Nanobody substitutions against an endonuclease domain-containing protein

The target is an endonuclease domain-containing protein from Saprospirales: MSYKTVLELARWMRTNPTPAEQIFWSKVRNKKFYGLKFYRQYIIEHSNILGSKSFFISDFYCHQGKTIIEIDGDIHHYQMEYDQLREERLIEMEYNILRFENDLVLNNWNAVESELKRKLLL

The starting nanobody, numbered sequentially like the target, is: EVQLVESGGGQVETGGSLRLSCQASGSGYILQDSAWFRQRPGKEREFVATISQAGDKTTYGSSVKGRFTISRDNAKSTVYLQMNSLKPEDTAVYYCYALISRILSWGQGTQVTVSS

Folding the sequences together gives this model.
């Protein structure tokens, strides 16, 4: 499958963020978080079998610490099998994964900021 | 392993209609943002339609706009492609492409054949 078609879908997804994703992005975009660059709907190729490529999409990504950031809502509580397989693969690819619940992002940015600083800046 | 499964393909005469369906294999999975692609004989896969998880935003490829409708029933965790006014040029393998738990997955495809 063409990487171009994945990019088009990811670009479309970026125009349709959840409220928690909007808040997170508003706080980190344009290097506002301690000069670090964040990406939205970051695409990770995880397999290529006979030209048939498969991808993960992360909510956010920061190159510092090769860190994926995920904003978990109710839907992600129902998809445990996929979450386990994806997480195992990402760990094998040496990504770090940082998860926040929607409610924390919506209601307590200071807690999110403190954890981001601790993981990304020491 | 979780897979997307398409159904509803088959043979139909020019001017006919078909409805394709897409679901994840297994229980409890919700399709997020989803799309249909197709691969016509001798061609690369091409975009057909997209739909948001909520179902409130859709886009279409120019060759199918006005004839095809993407829709979803989230209670059934199913995405549909209603194909009307079918033409021989619509003969292709149709693929579901959907986001499930931040994994973008392809279905195995369903053949649609439109005869003259």
């Amino acid at each position: 499958m063409s990487y171009k078609t994945v990019l088009e879908l990811a670009r479309w997804m970026r125009t349709n963020p959840t409220p928690a994703e909007q808040i997170f992005w508003s706080k980190v975009r344009n290097k506002k978080f301690y000069g670090l660059k964040f990406y939205r709907q970051y695409i990770i190729e995880h397999s290529n079998i006979l030209g048939s490529k498969s991808f993960f999409i992360s909510d956010f990504y920061c190159h510092q610490g090769k860190t994926i950031i995920e904003i978990d809502g109710d839907i992600h509580h129902y998809q445990m099998e996929y979450d386990q397989l994806r997480e195992e693969r990402l760990i094998e690819m040496e990504y770090n994964i940082l998860r926040f619940e929607n409610d924390l992002v919506l209601n307590n940015w200071n807690a999110v900021e403190s954890e981001l600083k601790r993981k990304l800046l020491l | 392993e979780v897979q997307l499964v398409e159904s509803g393909g088959g043979q139909v005469e020019t001017g006919g209609s078909l409805r394709l369906s897409c679901q994840a294999s297994g229980s409890g999975y919700i399709l997020q943002d989803s799309a249909w692609f197709r691969q016509r004989p001798g061609k690369e896969r091409e975009f057909v339609a997209t739909i948001s998880q909520a179902g409130d935003k859709t886009t279409y490829g120019s060759s199918v706009k006005g004839r095809f409708t993407i829709s979803r029933d989230n209670a059934k965790s199913t995405v549909y492609l209603q194909m009307n006014s079918l033409k021989p040029e619509d003969t292709a393998v149709y693929y579901c492409y959907a986001l499930i738990s931040r994994i973008l997955s392809w279905g195995q495809g369903t053949q649609v054949t439109v005869s003259s």

All structures and binding effects here are computed predictions, untested by experiment.

What happens with Y to F at position 29 and R to Y at position 102 of the binder? Y29 rests on target Q79 and Y82, while R102 forms salt bridges with target D59, E70 and D72. The predicted effect is strongly negative, with no reliable placement of the binder. Losing the charge that matches this acidic cluster is a plausible cause. The starting sequence remains the reference, which is replaced only when a design beats it.

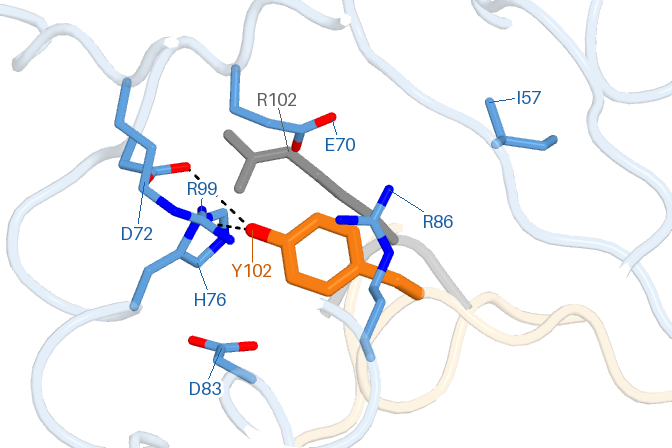
R to Y at position 102 is shown with the old side chain gray, the new one orange and target residues, including E70, D72 and R86, blue. Here and below, any dashes link polar atoms that lie close in one sampled model; the discussion ignores those that don't recur across predictions.

How does S to P at position 101 fare with R to L at position 102? S101 hydrogen-bonds to target D83, next to the arginine's salt bridges. This design comes out far behind in the prediction and has no dependable pose. Neither new side chain can make those polar bonds, and proline may also distort the loop.

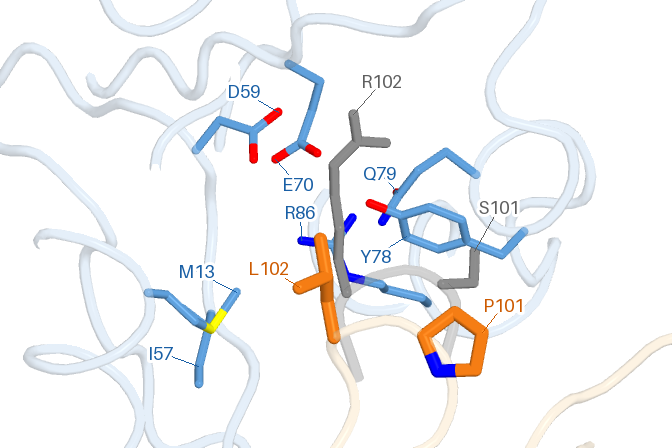
S to P at position 101 and R to L at position 102 appear with target D59, E70 and Q79.

What about I to Y at position 30 with S to I at position 52? I30 touches target I75, and binder S52 lies against target W12. By the model, the result is much less likely to bind. Added bulk may be responsible, but the structure is too uncertain to say where.

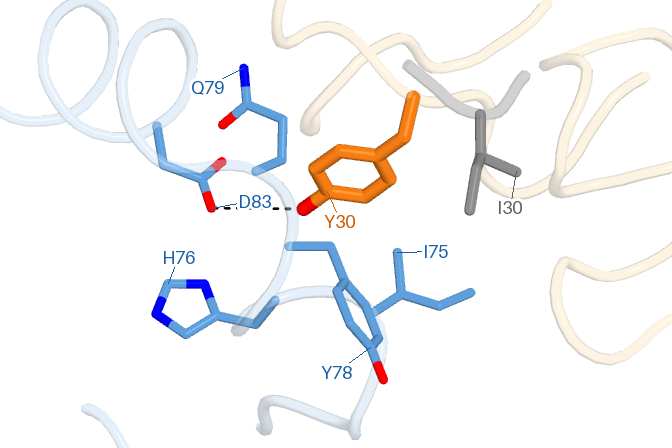
I to Y at position 30 is drawn near target I75, H76 and Y78.

What follows from I to F at position 30 and S to R at position 101? I30 contacts target I75, and S101 meets target Q79, Y82 and D83. The predicted effect is positive, making this the reference. R101 forms salt bridges with target D72 and D83 and hydrogen-bonds to Q79, while F30 finds no lasting partner. A second positive charge probably suits this acidic patch despite nearby target R99, though the substitutions are not tested separately.

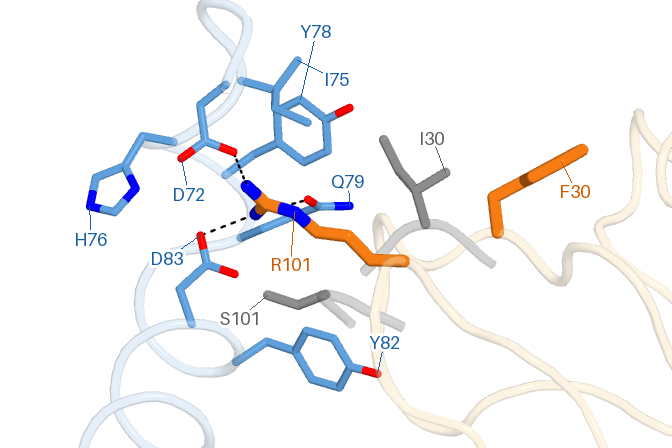
S to R at position 101 and I to F at position 30 appear with target D72, I75 and D83.

How does the binder respond to T to S at position 50 and L to Y at position 99? T50 sits against target W12, and L99 against target I57. The design comes out behind in the prediction. S50 keeps its contact, and Y99 reaches target T15 as well as I57, so the contacts do not explain the loss.

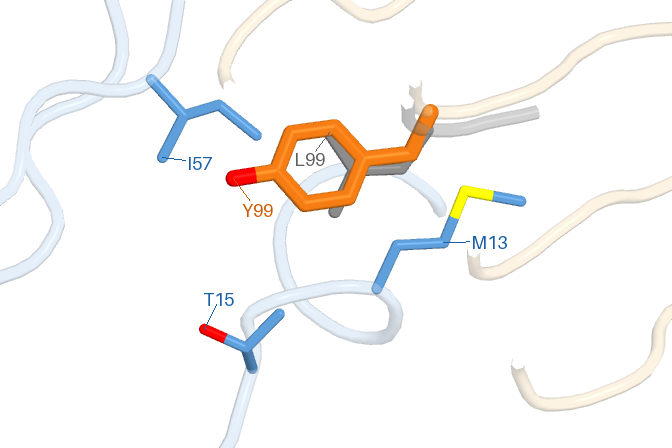
L to Y at position 99 is shown with target M13, T15 and I57.

What do T to V at position 50 and I to F at position 103 do? T50 touches target W12, and I103 lies among target F56, Y82 and R86. The model makes this design less likely to bind. V50 adds target L9 and F103 keeps the same neighbors, leaving no evident reason for the decline.

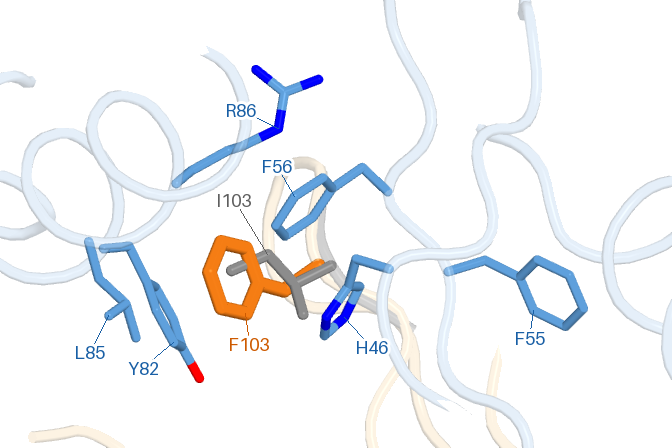
I to F at position 103 is drawn with target F56, Y82 and R86.

Where do D to N at position 33 and K to R at position 57 lead? D33 lies against target W12 and M13, while K57 has no consistent contact in the reference. The design comes out ahead in the prediction, and both substitutions are kept. N33 hydrogen-bonds to the backbone of target W12, M13 and R14, and R57 grazes W12. An amide can donate bonds to backbone carbonyls where a carboxylate cannot, which may contribute to the pair's gain.

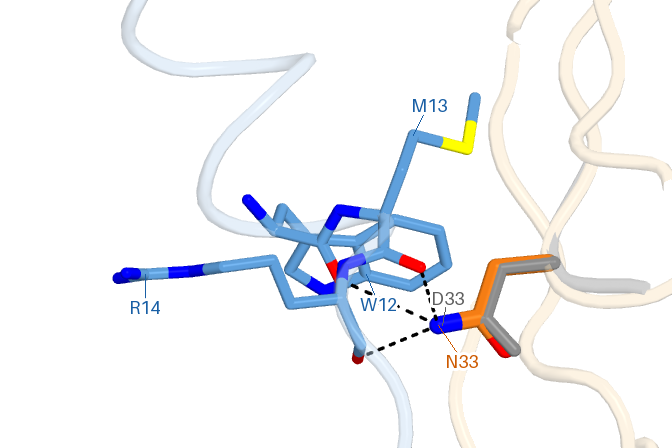
D to N at position 33 appears beside target W12, M13 and R14.

What is the effect of Y to E at position 29 with I to M at position 100? Both original residues lean on target Y82, and Y29 also meets target Q79. The predicted effect is strongly negative, and no clear pose emerges. Replacing a ring and a branched side chain with flexible ones may loosen the packing around that tyrosine.

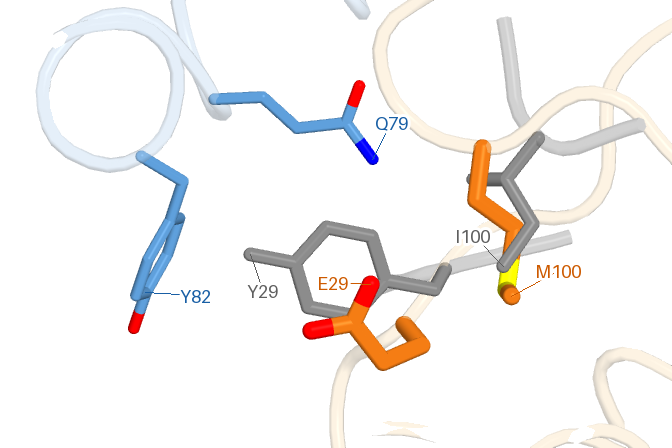
Y to E at position 29 and I to M at position 100 are shown with target Q79 and Y82.

How about Y to D at position 29 and R to D at position 102? Y29 touches target Q79 and Y82, and R102 pairs with the target's acidic cluster. This design falls far behind in the prediction, without a trustworthy placement. The cluster would probably repel D102, and the ring at position 29 is lost too.

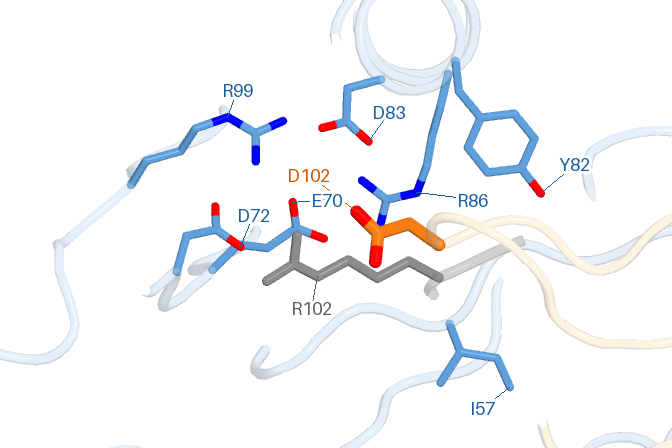
R to D at position 102 is laid onto the reference pose near target E70, D72 and R86.

What comes of G to T at position 28 and S to I at position 52? G28 only brushes target Y78 and Q79, while binder S52 contacts target W12. Binding is much less likely, by the model. The binder shifts, neither new residue holds a contact, and N33 loses its hold on target W12. Both designs carrying I52 do poorly, suggesting that it fits badly here, although neither isolates it.

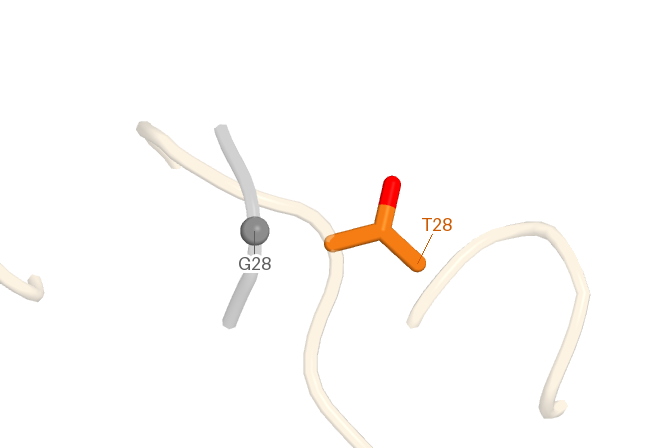
G to T at position 28 is shown with the old binder laid onto the new pose and no target residue close enough to draw.

How does S to M at position 34 perform with R to W at position 102? S34 lightly touches target W12 and M13, and R102 bridges to target D59, E70 and D72. The predicted effect is large and negative, with the pose unresolved. Tryptophan cannot replace the salt bridges, which may be reason enough.

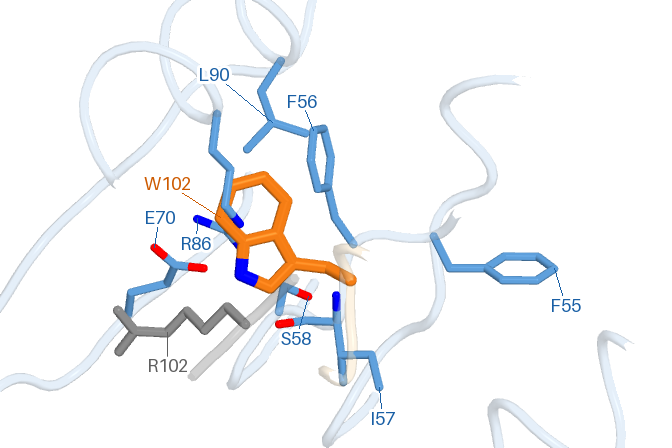
R to W at position 102 is overlaid on the reference pose with target F56, E70 and R86.

What if the substitutions are Q to H at position 32 and L to W at position 104? Q32 contacts target T15, while L104 nestles against target A10, M13 and F55 and pairs backbones with F55. The design comes out far behind in the prediction and cannot be placed reliably. The large indole might crowd that backbone pairing, though H32 could also contribute.

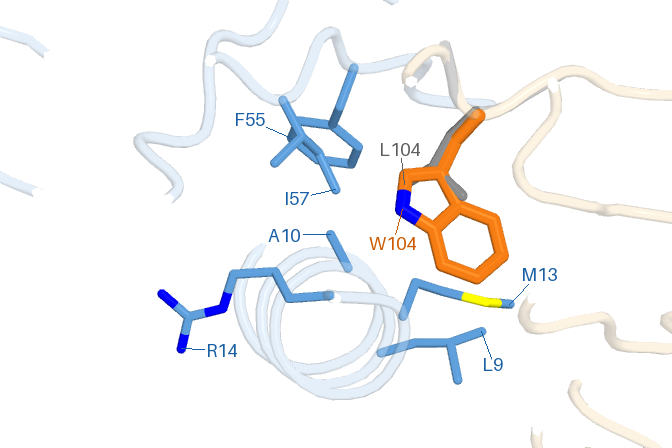
L to W at position 104 is laid onto the reference pose among target A10, M13 and F55.

What results from I to F at position 51 with R to W at position 102? I51 skims target W12, and R102 engages the target's acidic cluster. By the model, this design is far less likely to bind. Its pose is uncertain, and the missing arginine is again the likeliest explanation.

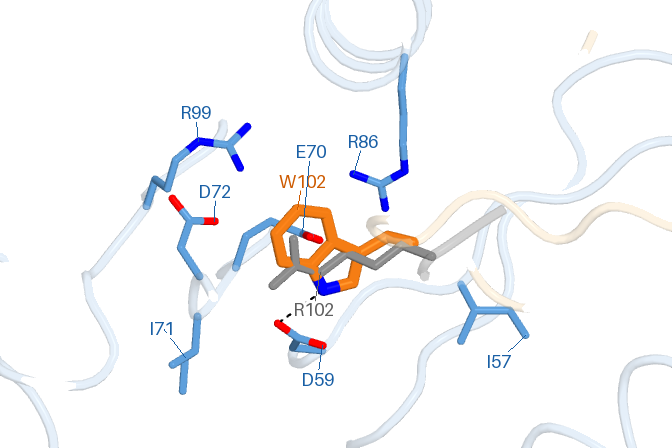
R to W at position 102 appears with target D59, E70 and D72.

What do T to V at position 50 and I to F at position 103 do on the present reference? T50 still touches target W12, and I103 target F56, Y82 and R86. The predicted effect is strongly positive, and this becomes the reference. In a shifted pose, V50 stays on target W12 while F103 sits among target H46, F56, R86 and L90. Binder F37 gains target T5 and E8, and binder E44 forms a salt bridge with target K4, although binder N33 loses hydrogen bonds. The same pair came out behind before N33 and R57 were present, so one or both may permit a pose that accommodates the ring.

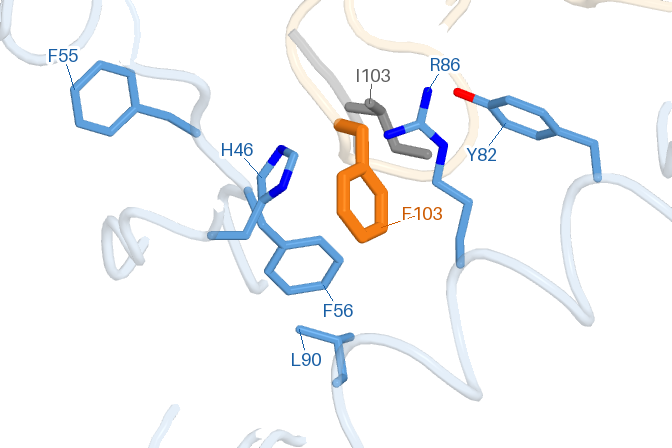
I to F at position 103 is shown among target H46, F56, R86 and L90.

What happens with F to I at position 30 and F to I at position 103? F30 has no stable partner, whereas F103 contacts target H46, F56, R86 and L90. The design lands far behind in the prediction. I30 touches target H76 and Q79, and I103 regains target Y82 but gives up H46 and L90. Lost aromatic packing is the likely cause, though F30 could matter indirectly through loop shape.

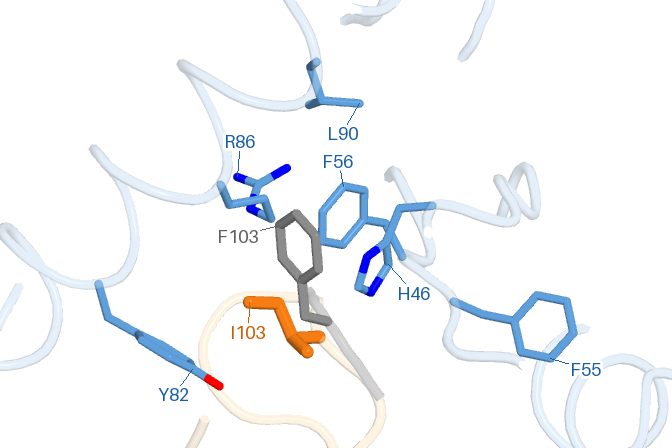
F to I at position 103 is drawn with target H46, F56, Y82 and L90.

How does R to S at position 101 fare with R to G at position 102? R101 forms a salt bridge with target D83, and R102 with target D59, E70 and D72. The predicted effect is negative. S101 hydrogen-bonds to target Q79 and D83, and G102 keeps the backbone pairing with target I57, but the salt bridges vanish. The loss is milder than with earlier replacements of R102, perhaps because glycine crowds nothing or because this reference has more support elsewhere.

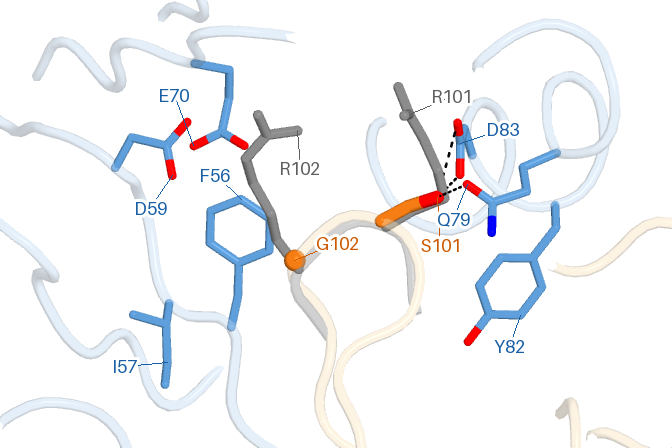
R to S at position 101 and R to G at position 102 appear with target I57, D59, E70 and D83.

The best design, far ahead of the start in the prediction, carries F30, N33, V50, R57, R101 and F103: EVQLVESGGGQVETGGSLRLSCQASGSGYFLQNSAWFRQRPGKEREFVAVISQAGDRTTYGSSVKGRFTISRDNAKSTVYLQMNSLKPEDTAVYYCYALIRRFLSWGQGTQVTVSS

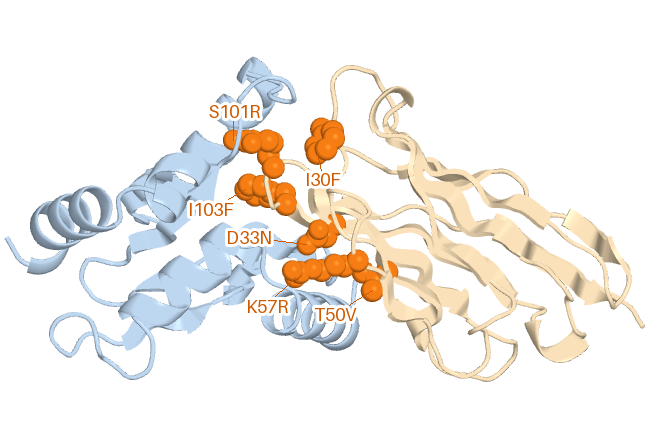
The final complex shows the target in pale blue, the binder in pale orange and the side chains changed from the start as orange spheres.

The predictions favor an interface centered on the binder's CDR3 loop. Arginines at 101 and 102 complement target D83 and the D59, E70 and D72 cluster, while the backbones of binder 102 and 104 pair with target I57 and F55. Leucines at 99 and 104 cover the hydrophobic surface around target L9, and binder Y29 and I100 flank target Y82. Phenylalanine at 103 reaches target H46 and L90, but its pairing with binder V50 is favored only once N33 and R57 are present near target W12 and M13.

The predictions disfavor designs that remove R102, put an acid at 29 or isoleucine at 52, or place large aromatics at 99 or 104. Each of these was tested alongside another substitution, so the individual preferences remain inferences.